Target, a putative acetyltransferase from Enterobacteriaceae (possibly a single domain): MTSLLEDESARPALSLLARYEGKAVGHILFTRATFKGEMDSPLMHILAPLAVIPEYQGMGVGGRLIRTGIEHLRLMGCQTVFVLGHATYYPRHGFEPCAGDKGYPAPYPIPEEHKACWMMQSLTAQPMTLTGHIRCADPDETGALT

Starting design, a 76-residue minibinder: MIEIEELKGKLIVLKAKDKDGKVYKVYAHSIEIEVVSLEFLEPNGKLPFKNILFPLKSNKVEDVKKKLEELGYEIL

The site centres on the target's strand residues Leu14 to Tyr20 and Val25 to Leu29, with neighbouring loops and a helix bearing Val61, Arg64, Leu65 and Thr68. The binder's first strand pairs with the target through backbone hydrogen bonds to Ser15, Leu17 and Arg19, while its other strands reach across to the region around target His27 and Pro49. Every structure described here, and every gain, loss or absence of effect, is a computed estimate rather than a measurement.

## Round 1

With p.Val13Gly + p.Asn44Asp, predicted binding is essentially unchanged. Binder Val13 rests on target Pro139, whereas glycine, having no side chain, only grazes Pro139 and Leu5. Binder position 44 makes no lasting contact in either form. The starting design remains the running best.

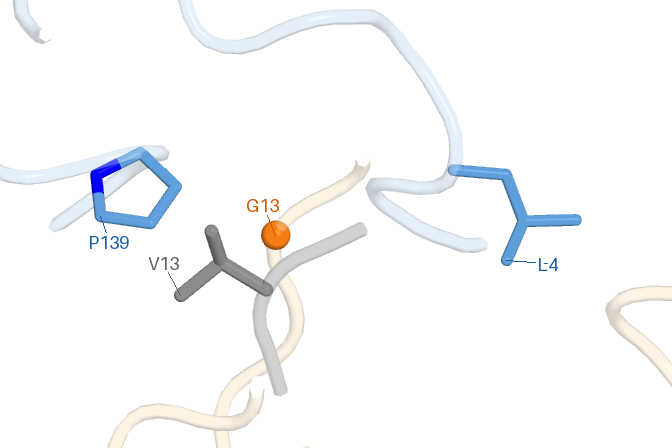
Binder p.Val13Gly near target Leu4 and Pro139, with the old side chain gray, the new one orange and target residues blue. Here and below, any dashes link polar atoms that lie close in one sampled model; only those that persist from model to model count as bonds in the text.

## Round 2

The pair p.Lys10Ala + p.Glu34Tyr leaves the modelled interaction about as strong as before. Two salt bridges disappear, from binder Lys10 to target Glu6 and from binder Glu34 to target Arg19. The pose shifts and binder Tyr27 gains contact with target Ala48, which may compensate. Neither mutation is kept.

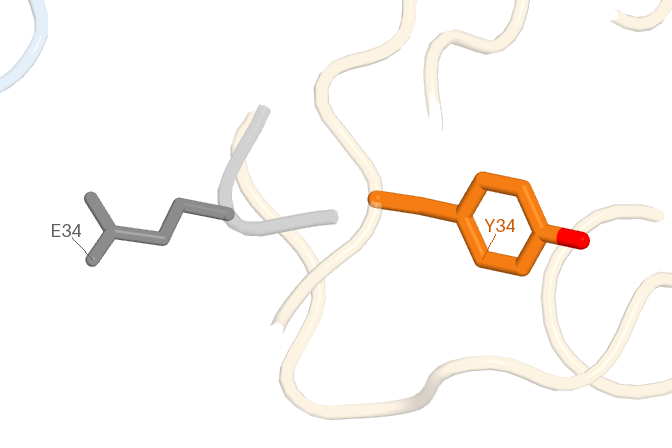
Binder p.Glu34Tyr, with the old binder overlaid on the new pose and no target residue near enough to draw.

## Round 3

For p.Val13Trp + p.Asn51Phe, the modelled interface holds steady. The larger Trp13 reaches target Ala137 as well as Pro139. Phe51 still touches target Pro49, but loses Ala51 and cannot make the asparagine's hydrogen bond to the Leu50 backbone. Gains and losses may cancel, and the running best stands.

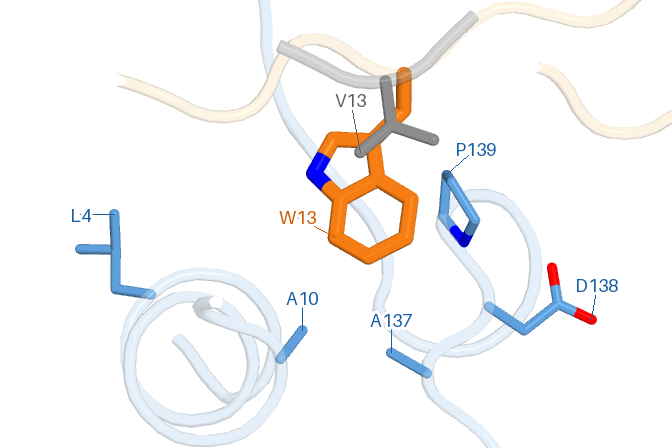
Binder p.Val13Trp among target Leu4, Ala10, Ala137, Asp138 and Pro139.

## Round 4

Introducing p.Glu6Lys + p.Leu11Ile + p.Phe49Gln has little effect on predicted binding. Binder Lys6 lies on target Leu14 and Leu16 as the glutamate does, so this contact seems indifferent to charge. Ile11 keeps target Leu29 and adds packing and a backbone hydrogen bond with Leu145, while Gln49 gives up the aromatic ring's contacts with target Gly85 and His86. None is retained.

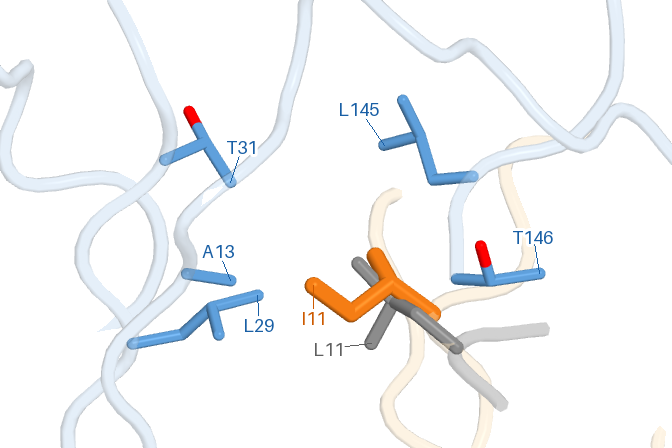
Binder p.Leu11Ile beside target Ala13, Leu29, Thr31, Leu145 and Thr146.

## Round 5

The modelled interaction is about level after p.Glu5Tyr + p.Leu11Ile + p.Glu34Asp. Binder positions 5 and 34 both lose their salt bridges to target Arg19, although Tyr5 still leans on that arginine and preserves the backbone bond to Leu17. Ile11 again engages target Leu145. The salt bridges appear dispensable in this combination, which is not carried forward.

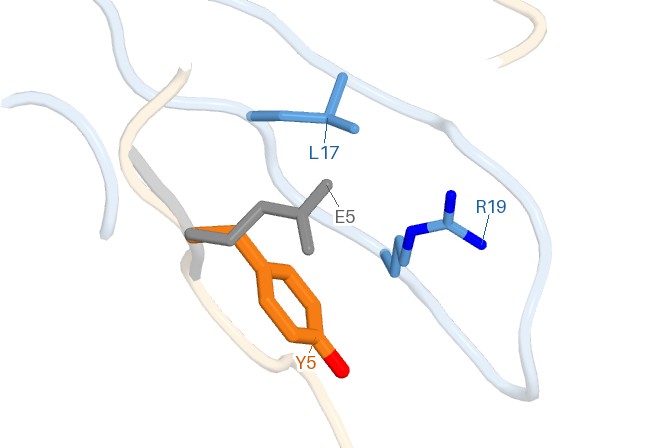
Binder p.Glu5Tyr with target Leu17 and Arg19.

## Round 6

With p.Met1Trp + p.Tyr27Thr, the modelled interface neither improves nor deteriorates appreciably. Either residue at the binder's N-terminus merely brushes target Arg19, Tyr20 and Glu21. The shorter Thr27 keeps target Leu29 but loses Pro49, while binder Ile12 and Leu14 gain contact with target Leu4. The running best stays the same.

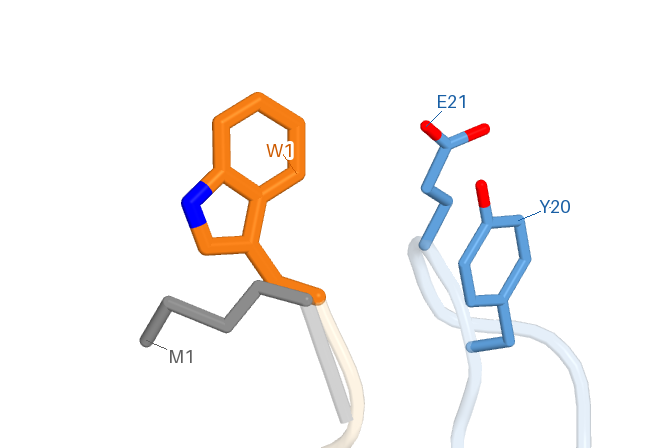
Binder p.Met1Trp next to target Tyr20 and Glu21.

## Round 7

The combination p.Ile2Asp + p.Val13Leu + p.Val35Met sharply reduces predicted binding and is discarded. The complex cannot be modelled reliably, so its new contacts are unknown. In the running best, binder Ile2 sits against target Val61, Val13 against Pro139 and Val35 against Leu17. A carboxylate on the nonpolar Val61 is a plausible cause, though no mutation is tested alone.

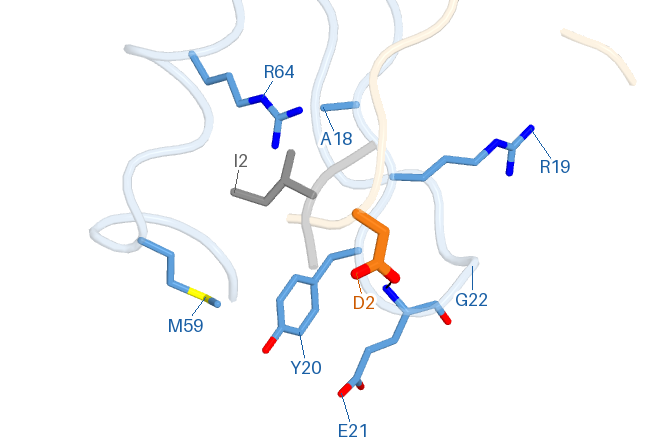
Binder p.Ile2Asp near target Ala18, Arg19, Tyr20, Met59 and Arg64.

## Round 8

Under p.Ile4Gln + p.Glu42Thr, the modelled interface deteriorates severely, leaving no dependable placement of the binder. Binder Ile4 normally fills a largely hydrophobic pocket formed by target Leu16, Ala18, Arg64, Leu65 and Thr68, whereas binder Glu42 has no stable partner. Burial of a polar amide in that pocket is the likelier explanation. Both mutations are dropped.

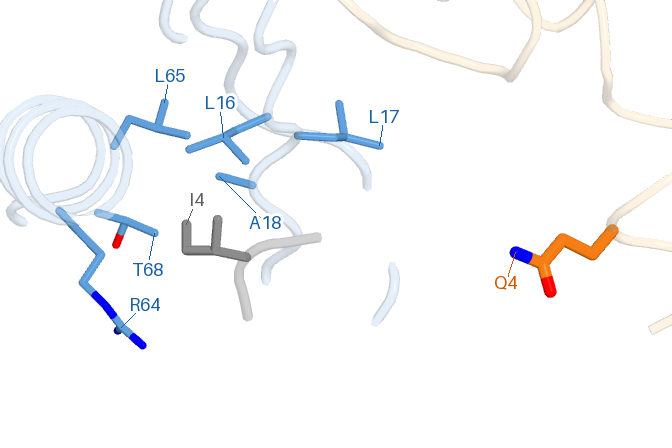
Binder p.Ile4Gln, overlaid on the earlier design's pose, among target Leu16, Ala18, Arg64, Leu65 and Thr68.

## Round 9

After p.Glu5Lys + p.Tyr27Val + p.Phe49Leu, the modelled interaction gets much weaker, and no trustworthy pose emerges. Lys5 would put a positive charge beside target Arg19, which may be more disruptive than the neutral tyrosine of round 5. The other mutations remove rings that contact target Leu29 and Pro49, and Gly85 and His86, so the cause may be shared. The set is not kept.

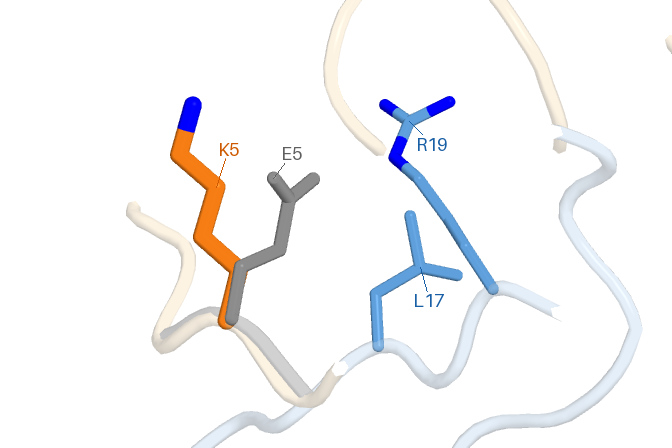
Binder p.Glu5Lys alongside target Leu17 and Arg19.

## Round 10

With p.Ile2Glu + p.Glu3Ala + p.Leu53Gly, predicted binding falls steeply, and the binder's position becomes uncertain. An acid again replaces binder Ile2, and Gly53 removes a side chain that covers target Val25, Gly26, Ala51 and Ile53. Either could be responsible. Binder Glu3 bonds to target Arg19 through its backbone, which alanine could in principle still do. The starting design remains the running best.

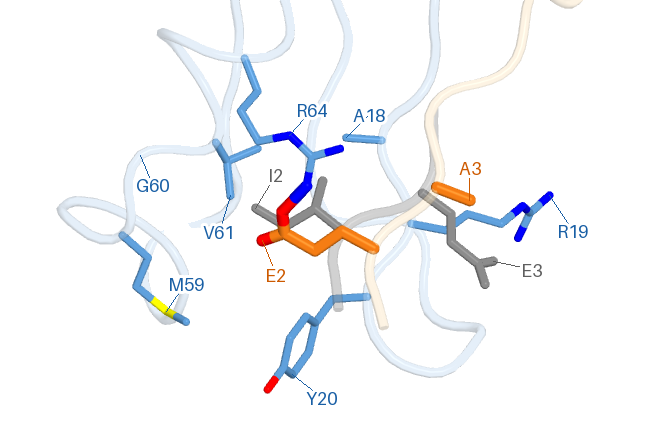
Binder p.Ile2Glu + p.Glu3Ala near target Ala18, Arg19, Tyr20, Val61 and Arg64.

## Round 11

The mutations p.Glu34Leu + p.Ser37Asp leave predicted binding much as it is. In a shifted pose, Leu34 trades the salt bridge with target Arg19 for packing on His27 and Pro49, while Asp37 loses the serine's hydrogen bond to His27. Binder Val35 and Leu47 also separate from target Leu17 and Leu84, respectively. The rearrangement is not adopted.

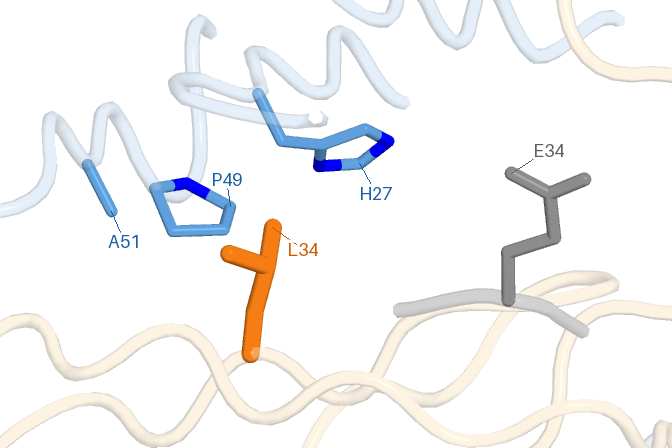
Binder p.Glu34Leu with target His27, Pro49 and Ala51, the old binder being overlaid on the new pose.

## Round 12

With p.Val13Gly + p.Phe54Ile, the modelled interface improves greatly, and this design becomes the running best. The contacts do not explain the gain: Gly13 hardly reaches target Pro139, and binder position 54 has no persistent target contact before or after. Since p.Val13Gly is also part of the neutral pair in round 1, the accompanying mutation seems to matter, perhaps through the binder's own packing.

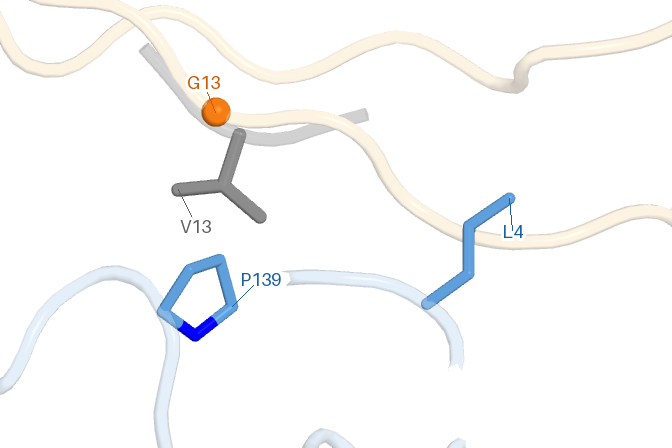
Binder p.Val13Gly in the vicinity of target Leu4 and Pro139.

## Round 13

Adding p.Ser37Tyr + p.Pro48Ile makes the modelled interaction far weaker than in the new running best. Tyr37 replaces the hydrogen bond to target His27 with packing against His27, Pro49 and Ala51. Losing that bond is tolerated in round 11, so the ring's bulk is a more plausible problem. Binder position 48 has no steady contact either way, but removing its proline could alter the loop. Both are set aside.

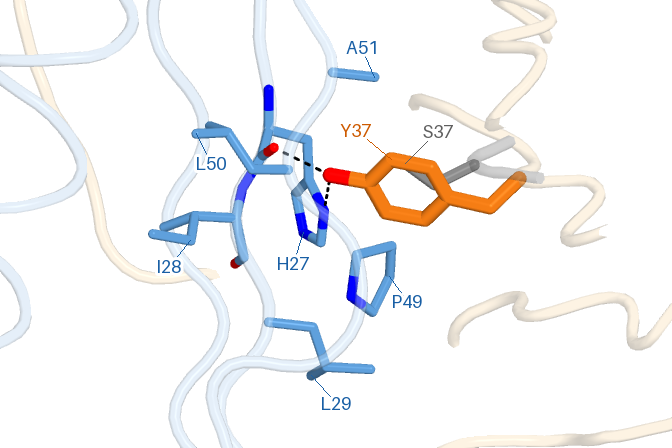
Binder p.Ser37Tyr among target His27, Leu29, Pro49, Leu50 and Ala51.

## Round 14

For p.Glu5Asp + p.Phe49Met + p.Leu53Phe, predicted binding is greatly reduced. Asp5 keeps the salt bridge to target Arg19 and the backbone bond to Leu17, but loses its packing on Leu17. Met49 abandons the target stretch from Leu84 to His86, along with Cys117. Phe53 moves off target Gly26, His27 and Ala51 towards Leu17 and Ala24, and in the shifted pose binder Tyr27 loses target Leu29 and Pro49. The ring at 53 may fit poorly, though its effect is not isolated. None is carried forward.

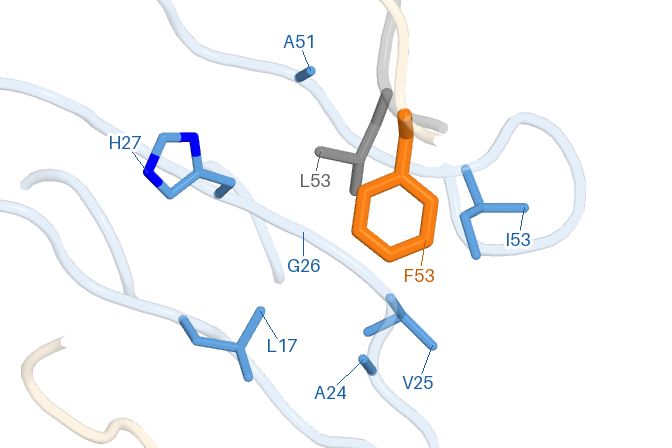
Binder p.Leu53Phe surrounded by target Leu17, Ala24, Val25, His27, Ala51 and Ile53.

## Round 15

The modelled interface is comparable after p.Ile2Leu + p.Lys15Gly. Leu2 preserves packing on target Val61 and Arg64, although the backbone hydrogen bond to Arg64 is lost. This fits a preference for an aliphatic residue here, given rounds 7 and 10. Binder Lys15 has no steady contact in the running best, and Gly15 only skims target Leu145. Neither mutation is retained.

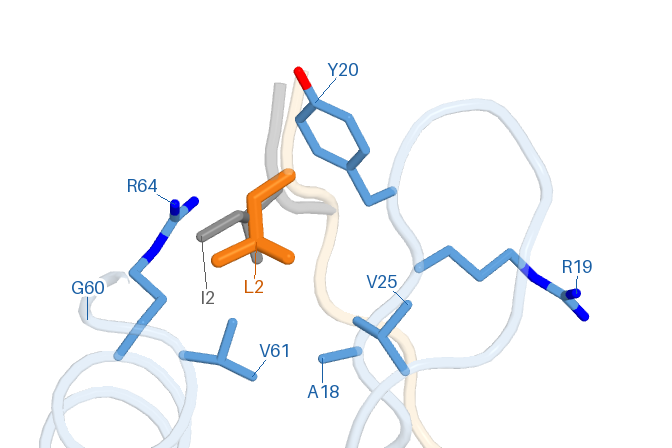
Binder p.Ile2Leu near target Ala18, Tyr20, Val25, Val61 and Arg64.

## Round 16

With p.Ile31Pro + p.Glu42Asp + p.Pro43Ile, the modelled interaction gets stronger, and all three mutations enter the running best. Ile43 makes a hydrophobic contact with target Leu84 that the proline lacks, and binder His29 gains packing on target Ser15. Binder loop positions 31 and 42 remain without stable contacts. The Leu84 contact may contribute, but so may changes in loop shape.

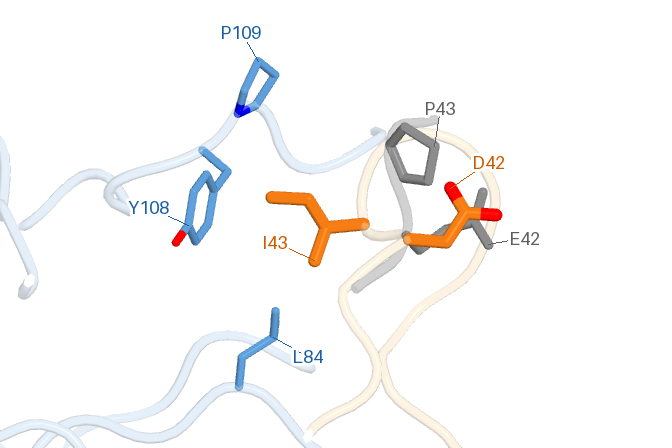
Binder p.Pro43Ile + p.Glu42Asp near target Leu84, Tyr108 and Pro109, with the old binder overlaid on the new pose.

## Final design and preferences of the site

The best design overall carries p.Val13Gly + p.Ile31Pro + p.Glu42Asp + p.Pro43Ile + p.Phe54Ile. Its interface is modelled with confidence, and its predicted binding is much improved over the start.

Final sequence: MIEIEELKGKLIGLKAKDKDGKVYKVYAHSPEIEVVSLEFLDINGKLPFKNILIPLKSNKVEDVKKKLEELGYEIL

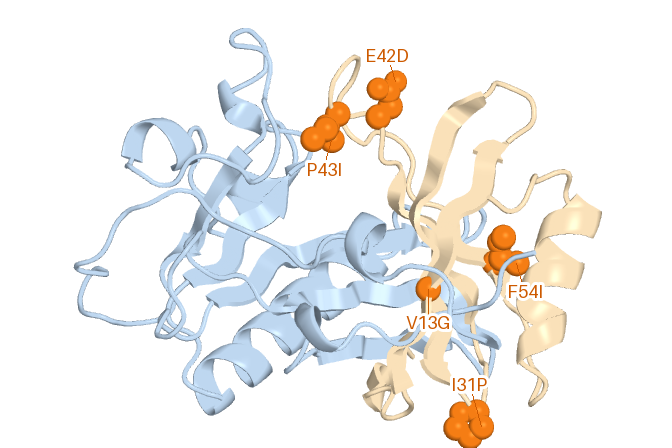
The whole final complex, with the target pale blue, the binder pale orange and side chains that differ from the start as orange spheres.

Because mutations are always combined, preferences at single positions are inferences. The predictions favor a binder strand paired with target Ser15, Leu17 and Arg19 and anchored by aliphatic side chains: isoleucine or leucine at binder position 2 against target Val61, and isoleucine at 4 in the pocket between strand and helix. They also favor a medium-sized hydrophobic residue at binder position 53 over target Val25 and Ile53, and a small one at 37 beside target His27.

At the edges, the best model has binder Ile43 and Leu47 on target Leu84. Binder Gly13, retained together with Ile54, forms a backbone hydrogen bond with target Leu5, while binder Ile12 and Leu14 touch target Leu4. The salt bridges to target Arg19 and Glu6 appear replaceable.

The predictions argue against acids at binder position 2, a polar residue at 4, a positive charge at 5 facing target Arg19, a bulky ring at 37, and either glycine or phenylalanine at 53.